Mutations in a minibinder against 3-dehydroquinate dehydratase

The starting design was a 64-residue minibinder, modelled with its third strand paired to a strand of Actinomycetes 3-dehydroquinate dehydratase and its first helix resting alongside.

Target sequence: MVLSGPNLNFLGRREPGLYGDVTLDQIGERVATEATRLGMTADFRQSNSESELVDAAQEAMSAFDAVIINPAGLSFTSIPLRDALAMLPVPVIEVHITNIMARPAEYLHHSHISPIATAVIMGAGAHGYELALQQAAHLAAEKH

Starting design: GSKLEIFELGNDVVTIVDRPYQLVILFFDKDDYEDTEELKEVIVYFVHYFDPIEDAPEIVDRVL

This is the structural model for those sequences.
């Protein structure tokens, strides 16, 4: 399962100079292609709703082999999402397009997801989702 | 224990903090920093955020 949090549906639409012109739909296509290359299937979702993301994380209790999440702003505010991810019996991989640690605002340095994540990937742009898929495939292979 | 790998890849400095139960990969864009000394300090700070690796300053100095 690949989850994208609030506002990521506007990626590449308003600020192409900041993140390039890569849209979330293009990331979804790259994710599908990379998952197929790795012998996996990807379920790619985006929501602006904390409760929808919590419900999606709970669905991964039994239906998925890993969760890849870009929590966006919910990284810094959502204990409910953190708790839902922390209870999962599968790897949780946190991804950020930018290196949020390199940004000046102090609250951006304290993700609630990072302490419970199996892996953290920051600042690789859209490629970070592909790196996360590769790590998910590696961790799945170790279980077998 | 924890391992630290740092290397340059194009205009990025890639920092890998390999912890027993968590892999952390951080990409630092050299263009975001005024000079190499600022970049070194930032890298050490964020490595220590995830894992208090004592020789992180020495490893960063060796690479950069």
């Amino acid at each position: 399962m690949v989850l994208s949090g609030p506002n990521l549906n506007f990626l590449g639409r308003r600020e192409p100079g900041l993140y390039g012109d890569v849209t979330l739909d293009q990331i979804g296509e790259r994710v599908a292609t990379e998952a197929t290359r790795l012998g996996m299937t990807a379920d790619f979702r985006q929501s602006n709703s904390e409760s929808e993301l919590v419900d999606a994380a709970q669905e991964a209790m039994s239906a998925f082999d890993a969760v890849i999440i870009n929590p966006a702003g919910l990284s810094f505010t959502s204990i409910p999402l953190r708790d839902a991810l922390a209870m999962l019996p599968v790897p949780v991989i946190e991804v950020h397009i930018t290196n949020i640690m390199a940004r000046p605002a102090e609250y951006l340095h304290h993700s609630h997801i990072s302490p419970i994540a199996t892996a953290v990937i920051m600042g690789a742009g859209a490629h970070g989702y592909e790196l996360a898929l590769q790590q998910a495939a590696h961790l799945a292979a170790e279980k077998h | 224990g924890s391992k630290l790998e740092i290397f340059e890849l194009g205009n990025d400095v890639v920092t890998i903090v390999d912890r027993p139960y968590q892999l952390v990969i951080l990409f630092f864009d050299k263009d975001d920093y005024e000079d190499t000394e600022e970049l070194k300090e930032v890298i050490v700070y964020f490595v220590h955020y995830f894992d208090p690796i004592e020789d992180a300053p020495e490893i960063v100095d060796r690479v950069l």

Binder residues L23, I25 and F27 formed a ladder of backbone hydrogen bonds with target T118, V120 and M122, while the binder's helix set F46, Y49 and F50 against target M101. No binder here was made or assayed; all structures and binding effects are computed predictions.

1. F27K and F46W replaced binder residues that touched target G123, A124 and L131, and M101 and H109, respectively. The prediction was that this variant would lose much of its affinity. No reliable pose emerged. A charge beside nonpolar L131 may be costly, though tryptophan's bulk could also matter.

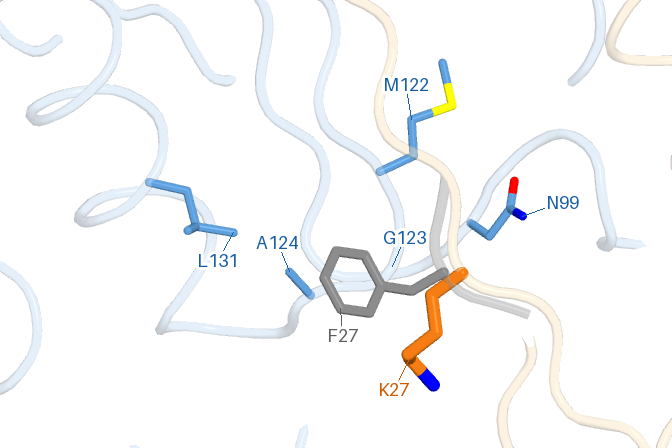
F27K near target G123, A124 and L131, with the old side chain gray, the new one orange and target residues blue. Each close-up shows one of several predicted models, with close polar atoms joined by dashes; a bond that most other predictions lack is treated as absent in the text.

2. L23R, L26F, F27N and F46L changed the binder's pairing strand, where L26 lay against target M122, and its helix contact with M101. Versus the current lead, this variant was predicted to be a far weaker binder. Its placement was uncertain, perhaps because the strand became more polar.

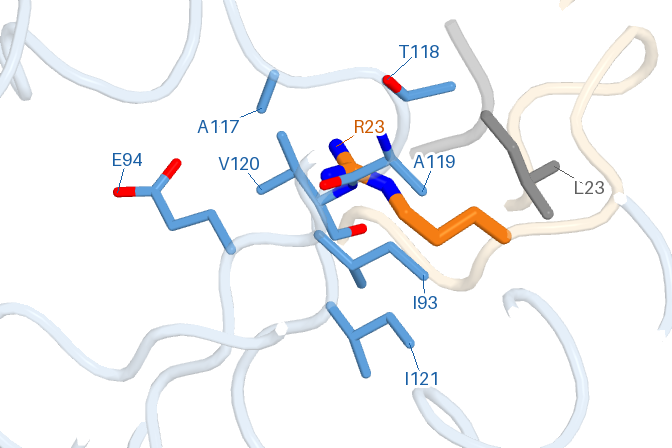
L23R, overlaid on the earlier pose, near target T118, A119 and V120.

3. Q22N and Y49T shortened side chains that hydrogen-bonded to the target backbone, Q22 at S114 and A117, and Y49 at H109. In our screen, the pair was predicted to weaken binding greatly. No dependable complex was available to show why.

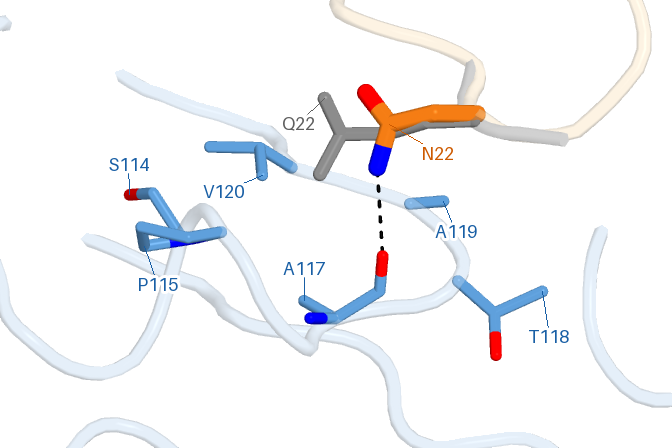
Q22N near target S114 and A117.

4. V24I and F27M altered the binder's contacts with target V120 and the patch around L131. The variant was expected to lose affinity. I24 still met V120, and Y49 gained a hydrogen bond to target H110. M27 kept the backbone bonds but missed L131, suggesting that the ring filled this patch better.

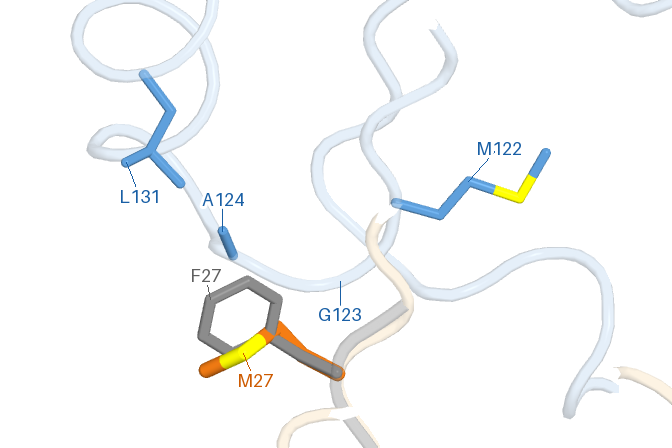
F27M near target G123, A124 and L131.

5. V24E and L26N put polar groups where the binder had covered target V120 and M122. Against the current lead, this was modelled as the weaker binder. It found no convincing pose, plausibly because those nonpolar residues cannot replace the water that polar groups shed on burial.

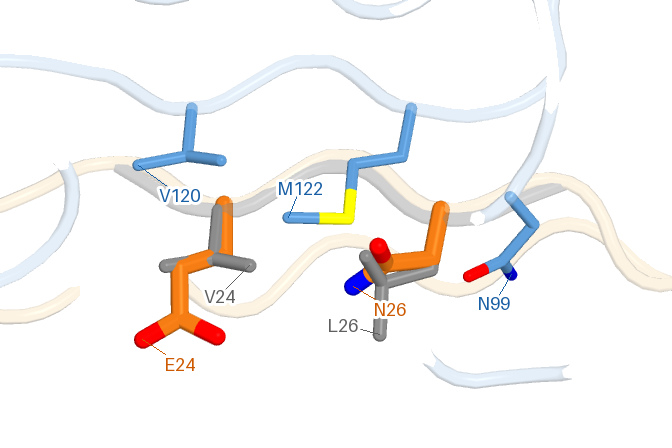
L26N and V24E near target V120 and M122.

6. V24I and I25T changed the side chains against target V120 and I121. The pair was predicted to weaken binding. The pose was unresolved; threonine may offer I121 too little nonpolar surface, although V24I was never tried alone.

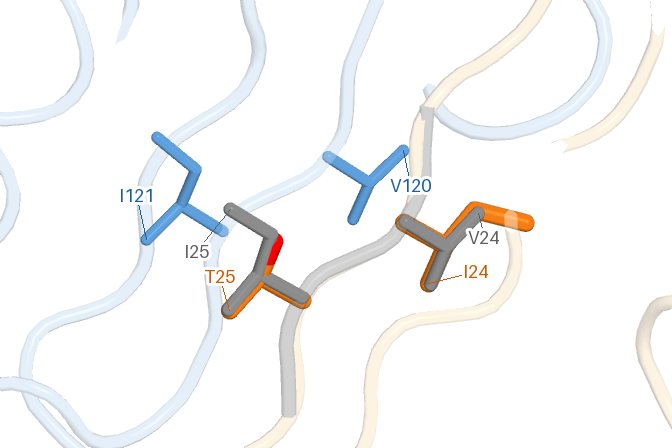
I25T and V24I near target V120 and I121.

7. Q22M and Y49W replaced the groups bonded to the target backbone at S114, A117 and H109. The calculation indicated that affinity would fall steeply. No clear binding mode appeared. Methionine cannot reproduce the amide's hydrogen bonds, which may be part of the cause.

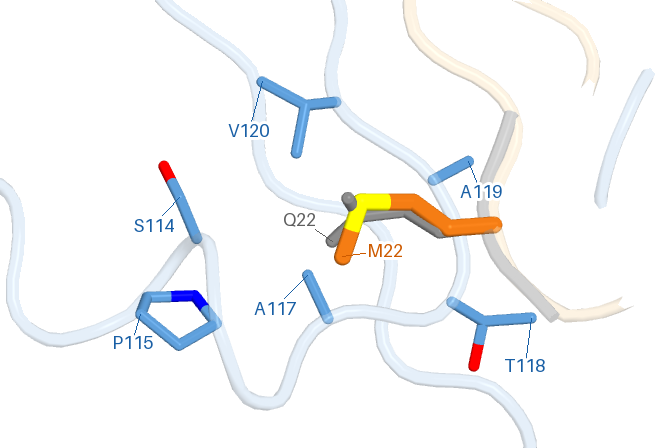
Q22M near target S114 and A117.

8. D35S changed a loop residue with no lasting target contact, and F46Q replaced the ring against target M101 and H109. Versus the current lead, this was predicted to be the stronger binder, and both mutations were carried forward. Q46 kept M101 and hydrogen-bonded to target N99, while binder F50 lost contact with M101. S35 stayed off the interface, making position 46 the likelier contributor.

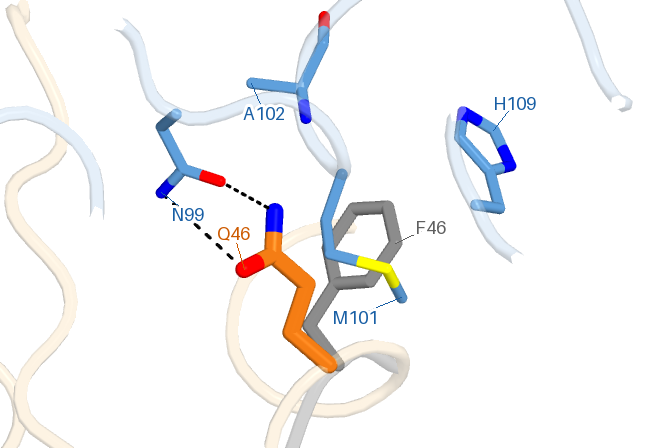
F46Q near target N99, M101 and H109.

9. F28Y added a hydroxyl to a binder ring that grazed target N99. Our screen predicted weaker binding. Y28 settled against N99 and A102, and binder F50 regained M101, but Q46 and Y49 lost their hydrogen bonds to target N99 and H109. The added packing apparently did not repay that loss.

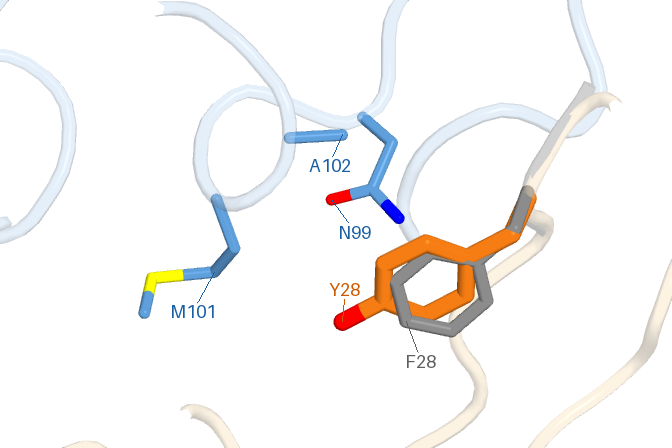
F28Y near target N99 and A102.

10. L9E and T15V, both off the interface, accompanied Y45E and Q46F. Y45 had skimmed target M101 and H109, and Q46 had bonded to N99. The variant was expected to keep roughly the affinity of the current lead, which was retained. F46 met target M101, A102 and H109 without the N99 bond, and E45 made no stable contact, so gains and losses may have cancelled.

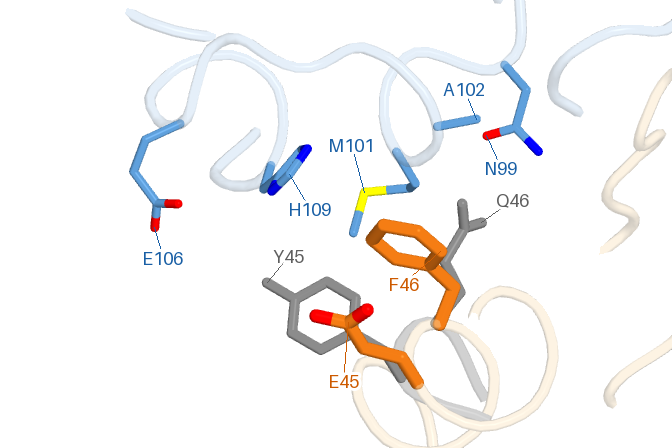
Q46F and Y45E near target M101, A102 and H109.

11. E8K, V24E, Q46F and Y49M changed a noncontacting position and the binder's contacts with target V120, N99, M101 and H109. Relative to the current lead, this was computed to be a much weaker binder. It could not be placed reliably. As in variant 5, a charge facing V120 was one suspect.

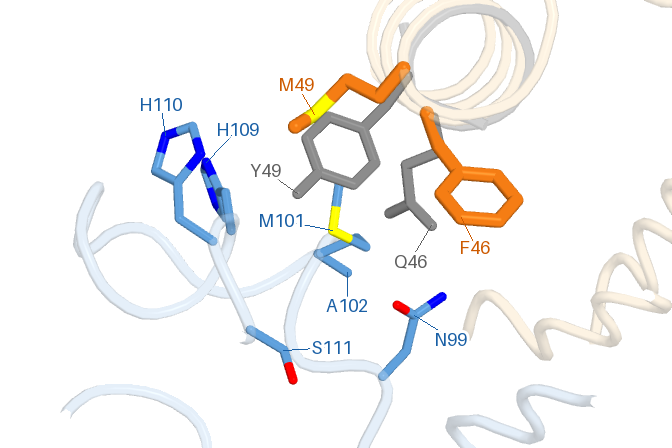
Y49M and Q46F near target N99, M101 and H109.

12. Q22F, L23V, V24L and F27N rewrote much of the strand, whose target partners included S114, Q135, V120 and L131. The set was predicted to weaken binding severely. No trustworthy pose resulted, possibly because both the Q22 amide and the F27 ring were gone.

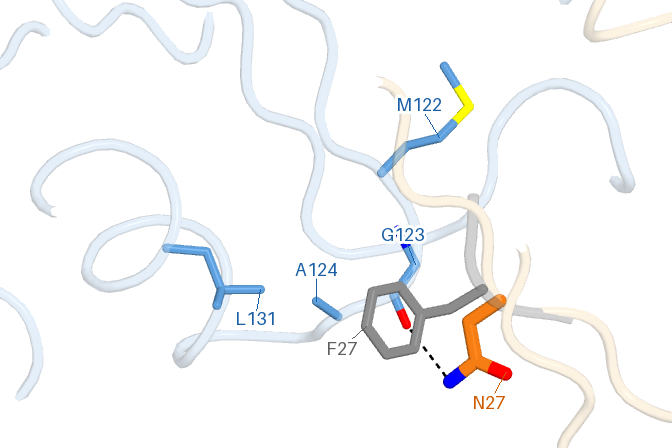
F27N near target G123, A124 and L131.

13. I25L alone changed the residue that bonded to target V120 and M122 and lay against I121. A large loss of affinity was predicted. L25 kept all those contacts, and only binder L23's contact with target Q135 disappeared, which hardly explains the size. Isoleucine's β-branched shape, generally favorable in strands, may matter.

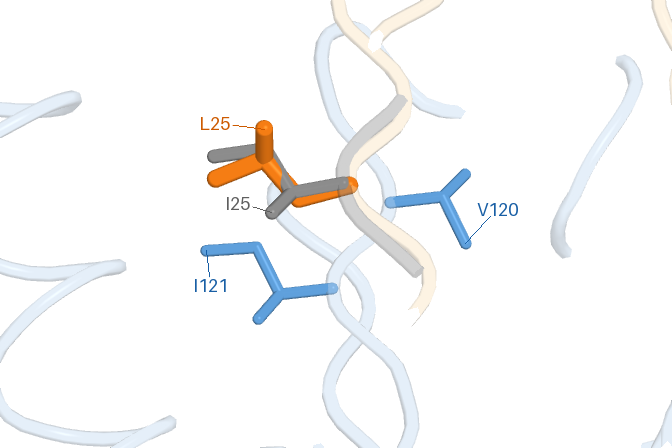
I25L near target V120 and I121.

14. Q22Y and I25L altered the residues bonded to target S114 and A117 and resting on I121. Versus the current lead, this was modelled as a far weaker binder. Its pose was uncertain. Leucine had been damaging alone, so tyrosine's share could not be judged.

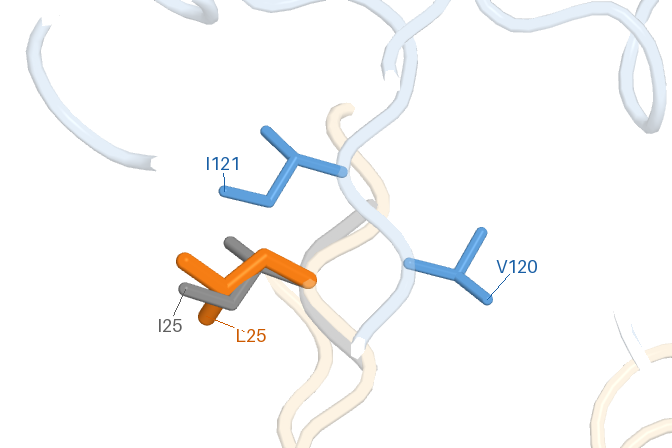
I25L in the double variant, near target V120 and I121.

15. Q46A trimmed to a methyl group the side chain that bonded to target N99 and touched M101. Our screen predicted much stronger binding, and this became the current lead. A46 still touched M101, binder F28 reached target A102, and binder Y45 gained packing and a hydrogen bond with target H109. The small residue probably let its neighbors settle closer.

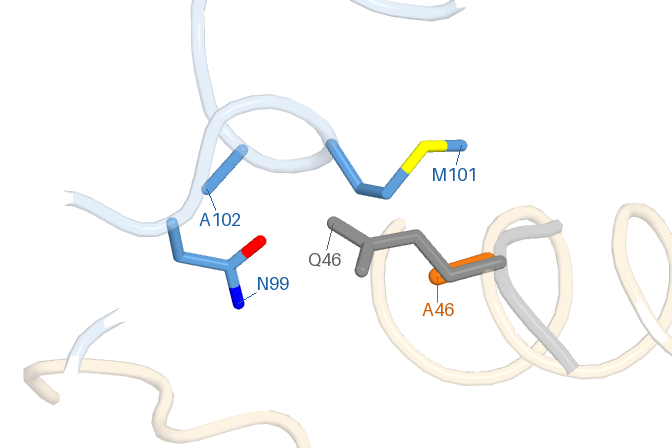
Q46A near target N99, M101 and A102.

16. Y21L, F27L, Y33E and F50L each removed an aromatic ring. Y21 had brushed target A117 and T118, and Y33 had brushed A102, while F27 covered the L131 patch and F50 met M101. The variant was expected to lose a great deal of affinity. No settled pose was found; reduced nonpolar coverage was a plausible cause.

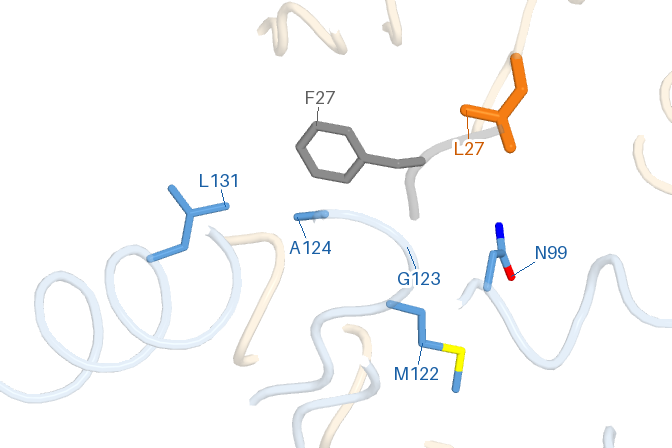
F27L, overlaid on the earlier pose, near target G123, A124 and L131.

17. D12N neutralized a residue on the binder's second strand that had no persistent target contact. It was predicted to be about as good a binder as the current lead, and was not adopted. N12 likewise stayed clear of the target, so this charge seemed to matter little.

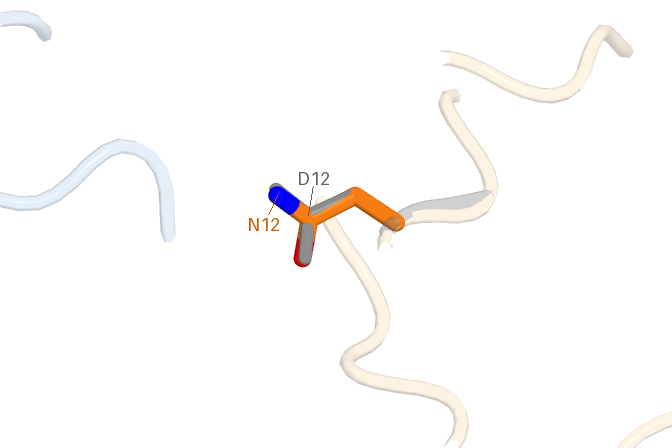
D12N, with no target residue near enough to draw.

18. E5T and D12N, away from the target, came with V42A and Y49Q. V42 had grazed target M101 and A102, while Y49 had touched M101 and hydrogen-bonded to H109 and H110. The set was predicted to strengthen binding, and all four were carried forward. Q49 kept only M101, A42 made no lasting contact, and binder F50 gained target V120; binder L23 and Y45 let go of Q135 and M101, respectively. Smaller helix residues may have improved the fit, but no single mutation can be credited.

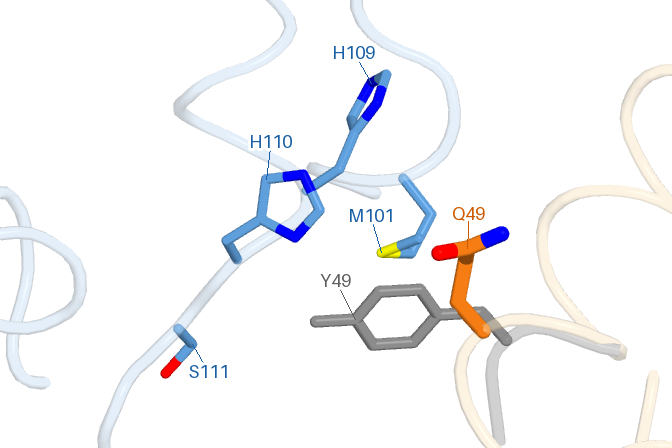
Y49Q near target M101, H109 and H110.

19. Y21R, Q22N, L26M and Y45F changed residues that, in order, skimmed target A117 and T118, bonded to S114 and A117, covered M122, and bonded to H109. Affinity was predicted to drop sharply. N22 kept its bonds, M26 added target M101, R21 grazed P115, and binder F50 shifted from V120 to M122. F45 lost the H109 hydrogen bond, a possible cause, though the contacts explain so large a drop poorly.

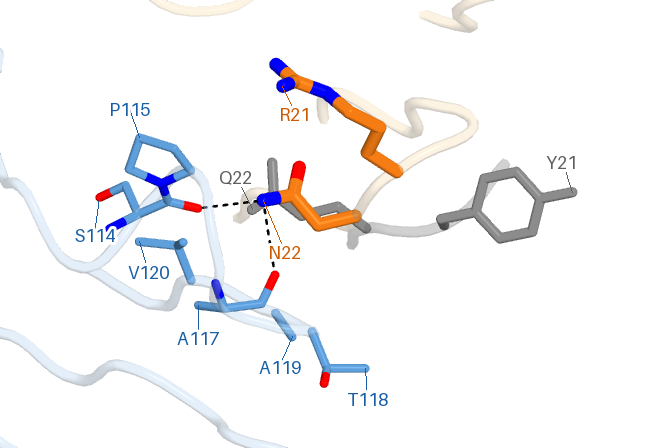
Q22N and Y21R near target S114, P115, A117 and T118.

The best design was variant 18, carrying E5T, D12N, D35S, V42A, F46A and Y49Q. It had a confidently modelled interface and was predicted to bind far better than the start.

Final design: GSKLTIFELGNNVVTIVDRPYQLVILFFDKDDYESTEELKEAIVYAVHQFDPIEDAPEIVDRVL

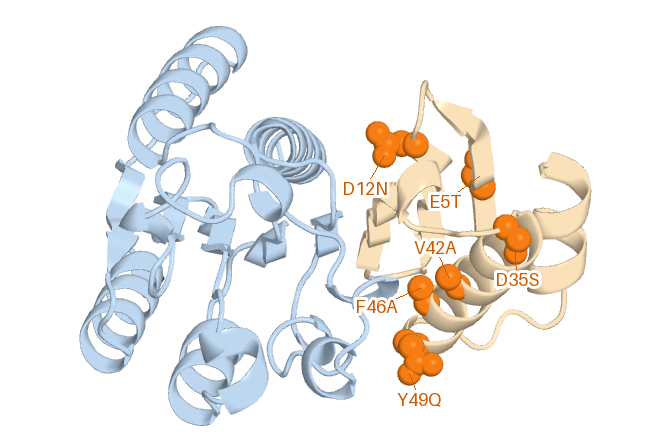
The final complex, with the target pale blue, the binder pale orange and side chains that differ from the start as orange spheres.

For this target, the predictions favor a binder strand paired along T118 to M122. On that strand they favor glutamine at 22 to bond with the target backbone, nonpolar residues at 24 and 26 over target V120 and M122, isoleucine at 25 against I121, and phenylalanine at 27 and 28 to reach L131 and A102. Of these, only positions 25 and 28 were varied alone.

On the binder's helix, they most clearly favor alanine at 46 beside target M101. The best design surrounded it with Y45 bonded to target H109, Q49 against M101, and F50 spanning M101 and V120. The predictions argue against charged or polar replacements for the strand's nonpolar residues, and against even the modest changes I25L and F28Y.